Fitting a Minibinder to a Nonpolar Patch on CDP-4-dehydro-6-deoxyglucose Reductase

A surface made of proline, methionine and leucine offers a binder few hydrogen bonds to steer by. It must be recognized largely by shape, and any polar group placed over it risks losing water without finding a new partner. This was the problem posed by a site on CDP-4-dehydro-6-deoxyglucose reductase from Piscirickettsiaceae, where a nonpolar helical stretch lay beside histidine and lysine side chains. All structures and binding effects described here were computed, and none was measured.

The target sequence, possibly one domain of the enzyme, was: MSAAAIRIVKKSFFTDDILRLRLATDLPIEFQAGQYILLGLDSEELKPFSLAIAPDGSGELECHIRKNPASPWMQKLFSKEQGETLYWQGPIDHVSLKAQAMPTIFVAGGTGFALVQSLLEALLKTQPTFPIHVYWGVRQAADLYQHDWMQQLAQQHQNILYTAVVSEPDADWQGETGAVHEKVVEDYPDLTAHRVYLCGPPMMLPLAKHAFITAGLDKQHFIA

The starting binder, a helical protein of 63 residues, was: MPEYLRQVMNELLKNLGKIPVKDFEEFIKDYAEQLAFQKGWSYAEILAFAREVVKEYKKATGQ

Predicted starting complex, target first:
Amino acid sequence: MSAAAIRIVKKSFFTDDILRLRLATDLPIEFQAGQYILLGLDSEELKPFSLAIAPDGSGELECHIRKNPASPWMQKLFSKEQGETLYWQGPIDHVSLKAQAMPTIFVAGGTGFALVQSLLEALLKTQPTFPIHVYWGVRQAADLYQHDWMQQLAQQHQNILYTAVVSEPDADWQGETGAVHEKVVEDYPDLTAHRVYLCGPPMMLPLAKHAFITAGLDKQHFIA
Amino acid sequence: MPEYLRQVMNELLKNLGKIPVKDFEEFIKDYAEQLAFQKGWSYAEILAFAREVVKEYKKATGQ
């Protein structure tokens, strides 16, 4: 079955390389935090993108998309303007928030932060009191495209900590460096009582899964 | 060697000391599943890719 049409209702850039798209149809779209969509320039070639926000009453979708200069498809996507039509299928289940209250760690890599943001927004609506620690790993500090948002959130909530980790820092970066999953286990050598949500580049998942299980994380509490 | 396999091998070798020896084949299967998710590969295609990655990795590392 061919994908349905969807309109770009707002286009903006977080950075030169990271596109923010707001998408809508004539009728409000129902979705849940943690879902993704397939999105394409035509109805046949669709690619997966995490939904970046929790439902906010608008019925609009939002995606955060990193430029891939080696991909003509991606170059064409970045050239699309507000008001133009794309094609989509979804929403599609990926992860969902678990109901049990327990200490929770979110681990994002790059634009995997989109999924983490959607889950965090939905989680915060429940006014949780358990500890929440958000880790965000990027190659360069400029890729922390929602850094101020996360810093403000951590300042507003005593139970929320935020740690950004940069793997290839420039001289101006004064924060944590290295691989984000390694920083998690350095800070939490015992993960037996925690839940972890993770989204990021393909290599990050198996490396993090191994490290966290070695630190005692129950496999059923590794949500990725 | 196909270009995407070369790119995968380069990434694995960059992480050589971090890849678990004990659970290596499970690790590679998990990695292949993440890569294949975007491509819509069948289970058979994922397994074939994972086997090729394991073979090339063992050859490159002498293990």

In the starting model, the binder's first two helices lay against the target stretch from P202 to H210, and binder F37 reached to target Y36 and P48. Each mutant was made from the best design so far, called the reference, and compared with it.

The first mutant carried V8A, in helix 1 of the binder, where the valine had no steady contact with the target. The calculation strongly favored it. Alanine made no steady contact either, but the interface shifted: binder N15 gained contact with target M203, I19 with target H210, and D30 with target P206. Binder L12 lost its hold on M203, and K18 lost its salt bridge to target E182. The smaller side chain may have let the helices settle differently, an indirect effect. This mutant became the reference.

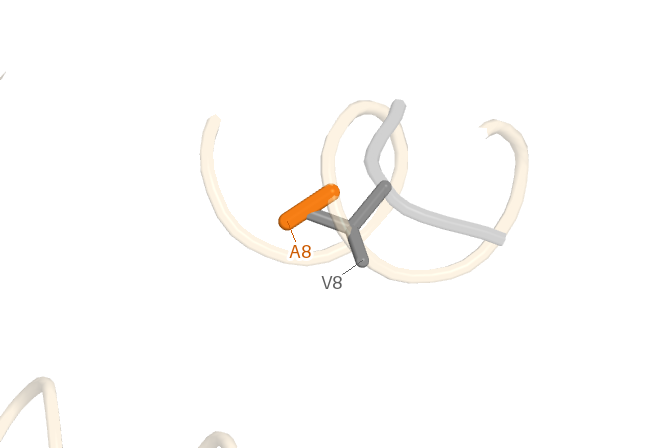
V8A, with no target residue near enough to draw; close-ups show the old side chain in gray, the new one in orange and target residues in blue. Dashes in these pictures mark polar contacts in a single prediction; only those that persist from model to model count as bonds in the text.

K18H altered a lysine late in helix 1 that only grazed target L207 and H210. This mutant was heavily disfavored by the calculation. Histidine had no steady contact, and binder P20 came away from H210, although L12 regained M203. A shift at this end of the interface may have contributed, but such small changes did not explain so large a penalty.

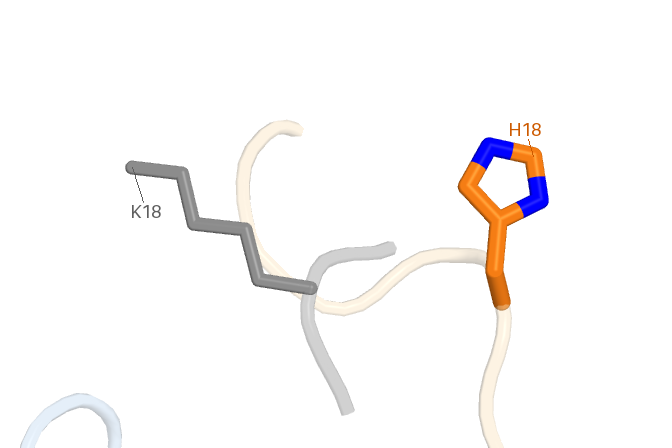
K18H, with the old binder laid onto the new pose and no target residue near enough to draw.

In helix 2, Q34L replaced a glutamine that rested against target P202 and L205. The calculation disfavored the leucine by a wide margin, and the binder could no longer be placed with confidence. Leucine might seem a natural partner for nonpolar neighbors, but it branches sooner than glutamine and has no polar tip. The position probably suited a slender chain that could lie along the surface while leaving its end in water.

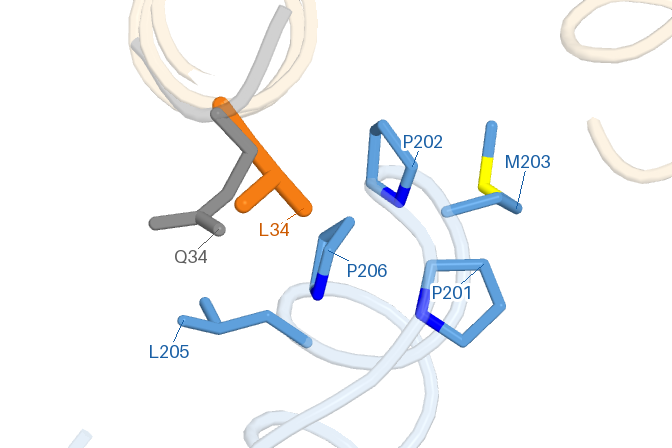
Q34L laid onto the earlier design's pose, beside target P201, P202, M203, L205 and P206.

The next mutant combined F27Y and Q34N. Binder F27, also in helix 2, lay against target M203, P206 and L207, while Q34 met P202 and L205. The pair was strongly disfavored, and no reliable pose emerged. Tyrosine may have brought a hydroxyl into a nonpolar contact, and asparagine, like leucine, may have lacked the reach of glutamine. Either mutation, or both, could have been responsible.

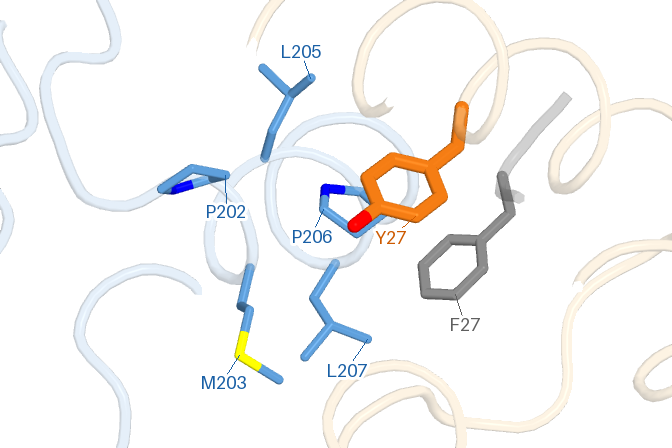
F27Y among target P202, M203, L205, P206 and L207.

E33K reversed the charge of a helix 2 residue with no steady target contact. The calculation was indifferent to it. Lysine also stayed clear of the target, suggesting that charge mattered little here, and the reference remained the V8A design.

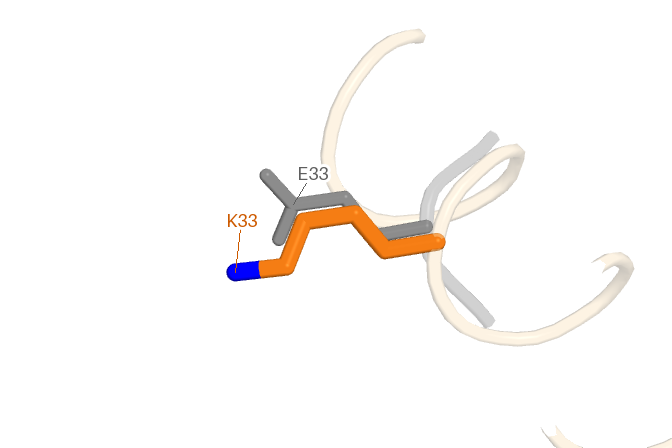
E33K, with no target residue near enough to draw.

L12E and N15Y were made together in helix 1. The leucine brushed target M203, and the asparagine lay against M203 and L207. This combination was sharply disfavored by the calculation, and the binder's position became uncertain. A carboxylate beside methionine could lose hydration with nothing in return, and tyrosine might have been too large for the space at position 15. The mutant could not separate these possibilities.

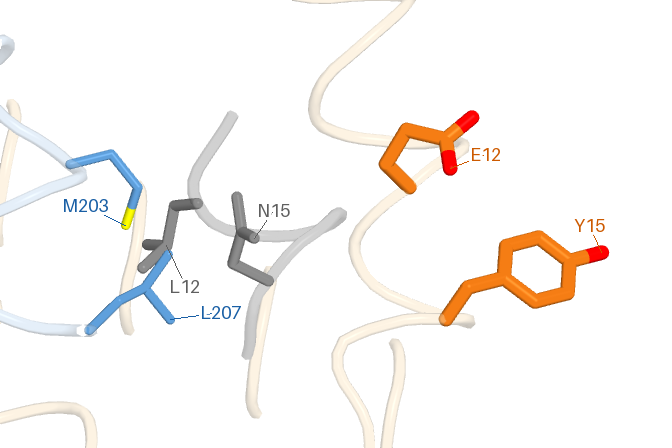
N15Y and L12E laid onto the earlier design's pose, beside target M203 and L207.

E26D shortened a helix 2 glutamate that formed salt bridges with target K209 and K219. The mutant was neither favored nor disfavored. Aspartate kept the charge but made no steady contact, presumably because it fell short of the lysines. Exposed salt bridges often contribute little, since water competes for both partners, and these appeared dispensable. The reference kept its glutamate.

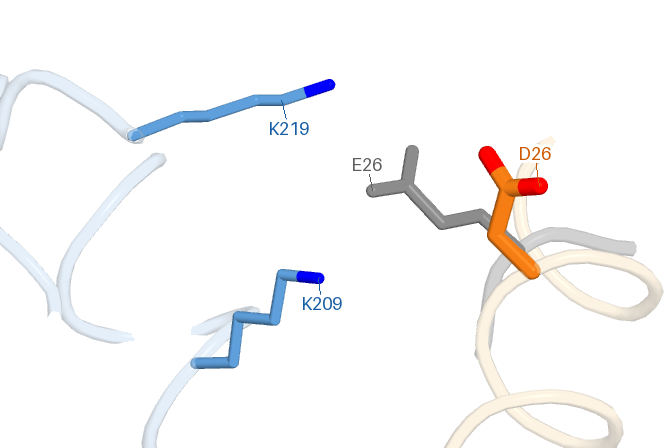
E26D near target K209 and K219.

A44D and F49H changed two residues of helix 3, neither in steady contact with the target. The calculation clearly favored this mutant. The new side chains also stayed off the target, but binder L12 now lay against target M203, and D30 against target L205. More polar residues in helix 3 may have altered how it supported the binding helices, although the contacts did not reveal a mechanism and neither mutation could be credited alone. Both joined V8A in the new reference.

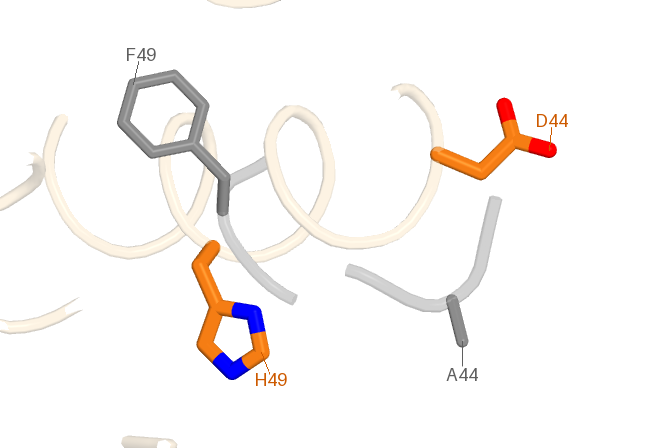
A44D and F49H, with the old binder laid onto the new pose and no target residue near enough to draw.

Near the end of helix 2, Q38S replaced a glutamine that touched target P202 and hydrogen-bonded to the backbone of target G200. The predicted outcome was essentially unchanged. Serine lost the hydrogen bond and only skimmed target P48 and P202, so the bond was probably worth little more than the ones glutamine could make with water. The mutation was not kept.

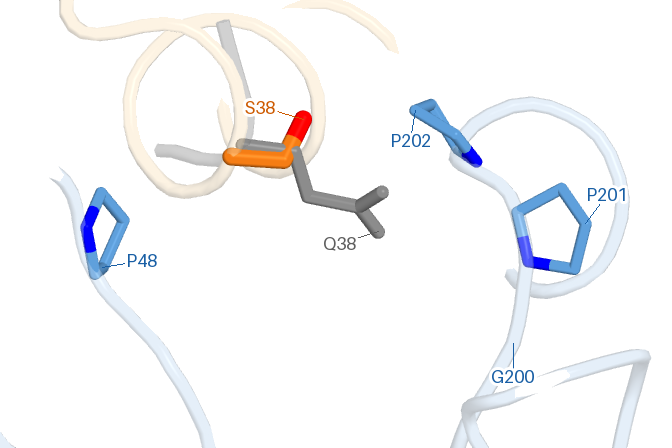
Q38S near target P48, G200, P201 and P202.

N15H was made on its own at the helix 1 asparagine that contacted target M203 and L207. The calculation showed no real preference, and the reference stood. Histidine preserved both contacts, suggesting that a small polar ring could cover this surface about as well as an amide.

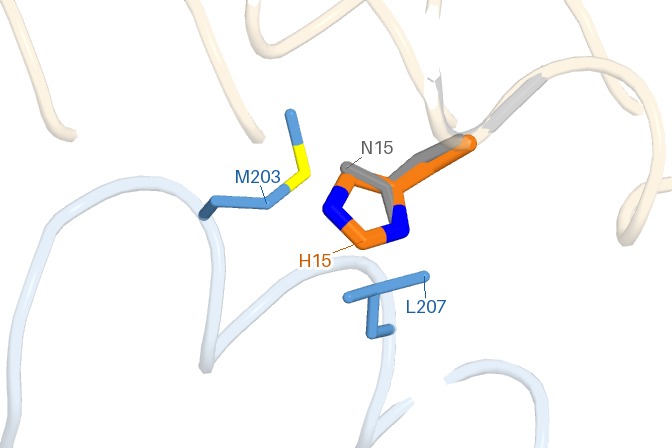
N15H beside target M203 and L207.

Another mutant paired L12E with I19V. Binder L12 lay against target M203, and I19, in the loop after helix 1, against target H210. The result was strongly disfavored by the calculation. Glutamate still touched M203, but valine had no steady contact, and binder E11 lost M203. Both mutants containing L12E had now fared badly, consistent with a cost for putting charge against the methionine. L12E was never tested alone, however, and the lost H210 contact could also have mattered.

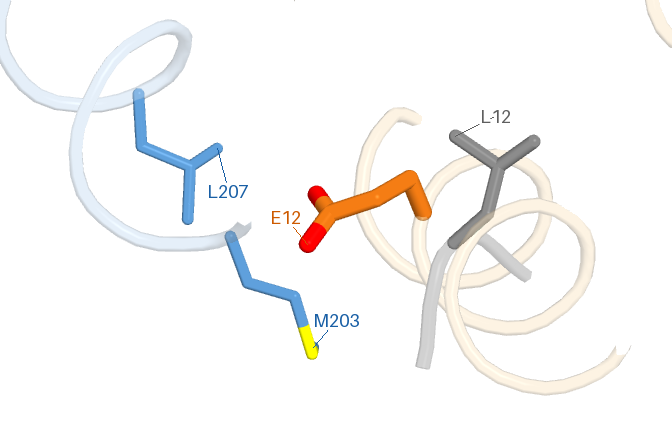
L12E beside target M203 and L207.

Y31F removed the hydroxyl from a helix 2 tyrosine that covered target P202, M203 and P206. Neither version was appreciably favored over the other. Phenylalanine retained P202 and M203 but lost P206, which suggested that the ring supplied most of the useful contact. Tyrosine stayed in the reference.

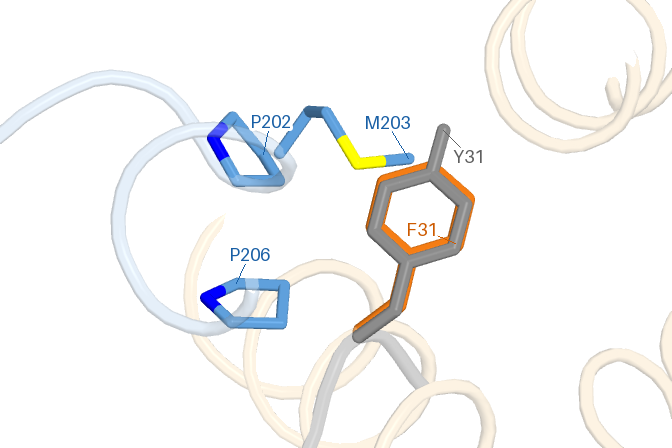
Y31F beside target P202, M203 and P206.

K18H was then made in the current reference, where the lysine rested against target L207. This time the calculation found little difference, and the mutation was not adopted. Histidine lightly touched L207 and H210, while binder D30 lost target L205. The same mutation had been heavily disfavored before A44D and F49H were present, so its effect seemed to depend on the background or the modelled pose.

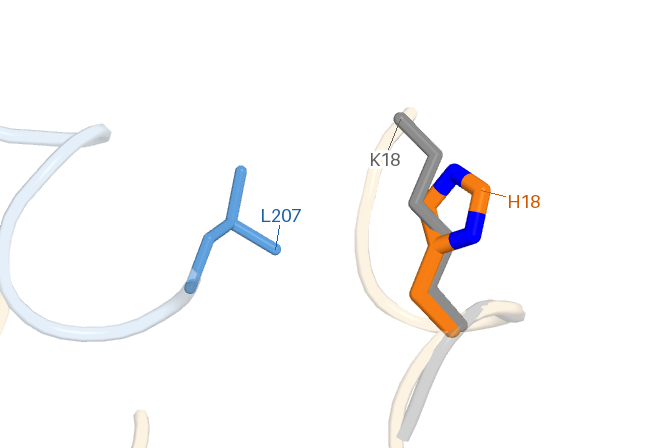
K18H near target L207.

Q38I put a branched nonpolar residue in place of the glutamine that met target P202 and the G200 backbone. The mutant came out about level with the reference and was set aside. Isoleucine kept the P202 contact but could not make the hydrogen bond, and binder D30 lost target L205. Together with serine, it indicated that position 38 tolerated quite different chemistries.

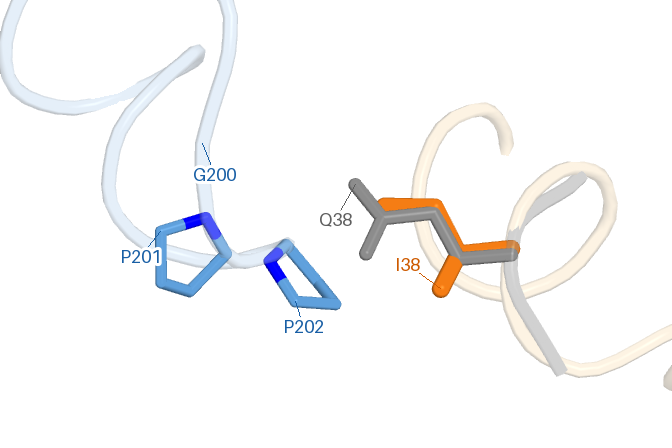
Q38I beside target G200, P201 and P202.

W41Y exchanged aromatic residues in the loop after helix 2, where tryptophan had no steady target contact. The calculation neither favored nor disfavored it, leaving the reference in place. Tyrosine likewise stayed off the target, and the loss of contact between binder Y31 and target P206 carried no evident cost, as with Y31F.

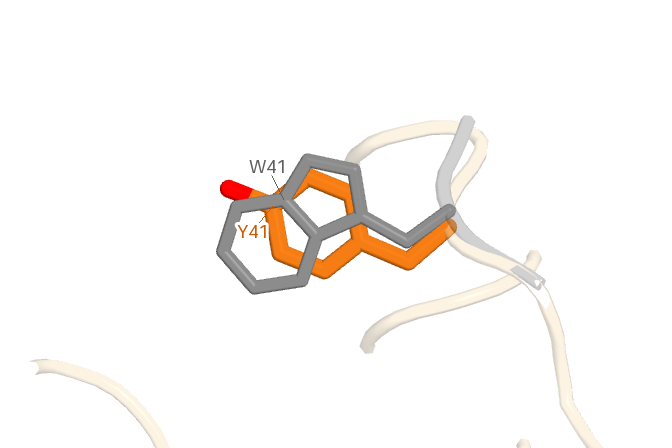
W41Y, with no target residue near enough to draw.

K29Q removed a positive charge from a helix 2 position without a steady partner on the target. It made no appreciable difference to the prediction and was not retained. Glutamine made no steady contact either, and probably served as well as lysine on the helix surface.

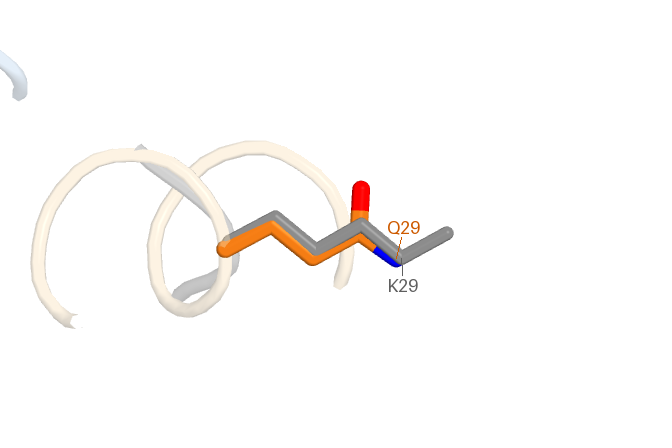
K29Q, with no target residue near enough to draw.

The best design overall carried V8A, A44D and F49H. It was strongly favored over the starting binder and had a confidently predicted interface, although none of the mutated residues made steady contact with the target.

Its sequence was: MPEYLRQAMNELLKNLGKIPVKDFEEFIKDYAEQLAFQKGWSYDEILAHAREVVKEYKKATGQ

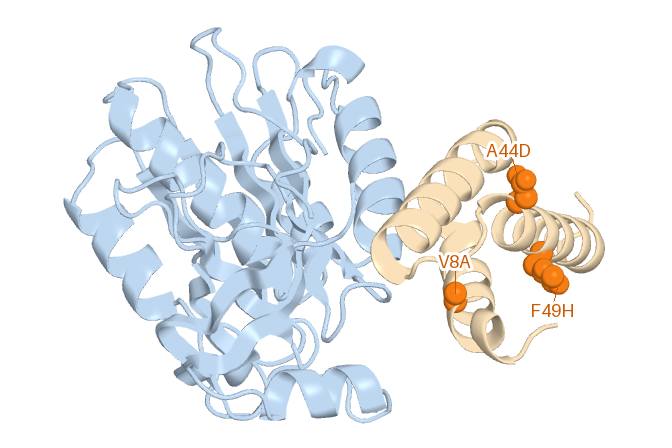
The whole final complex, with the target in pale blue, the binder in pale orange and side chains that differ from the start as orange spheres.

The predictions favored a binder that covered target P202, M203, L205, P206 and L207 with closely fitting side chains. Binder F27 and Y31 supplied aromatic rings, L12 and L35 supplied aliphatic surface, and Q34 lay along P202 and L205. Glutamine was preferred to leucine at position 34, whereas position 31 accepted either tyrosine or phenylalanine, and position 15 either asparagine or histidine. At the edges, binder I19, P20 and D23 met target H210, D30 paired with target K209, and F37 touched target Y36 and H94, though none of these was mutated alone. The E26 salt bridges and the Q38 hydrogen bond appeared optional.

Away from the interface, the calculation favored alanine at position 8 and the pairing of D44 with H49. It argued against Q34L and against the combinations F27Y with Q34N, L12E with N15Y, and L12E with I19V, while K18H was at best neutral. Overall, the predictions favored preserving the fit over the nonpolar patch, being wary of new charge beside M203, and seeking gains in the residues behind the binding surface.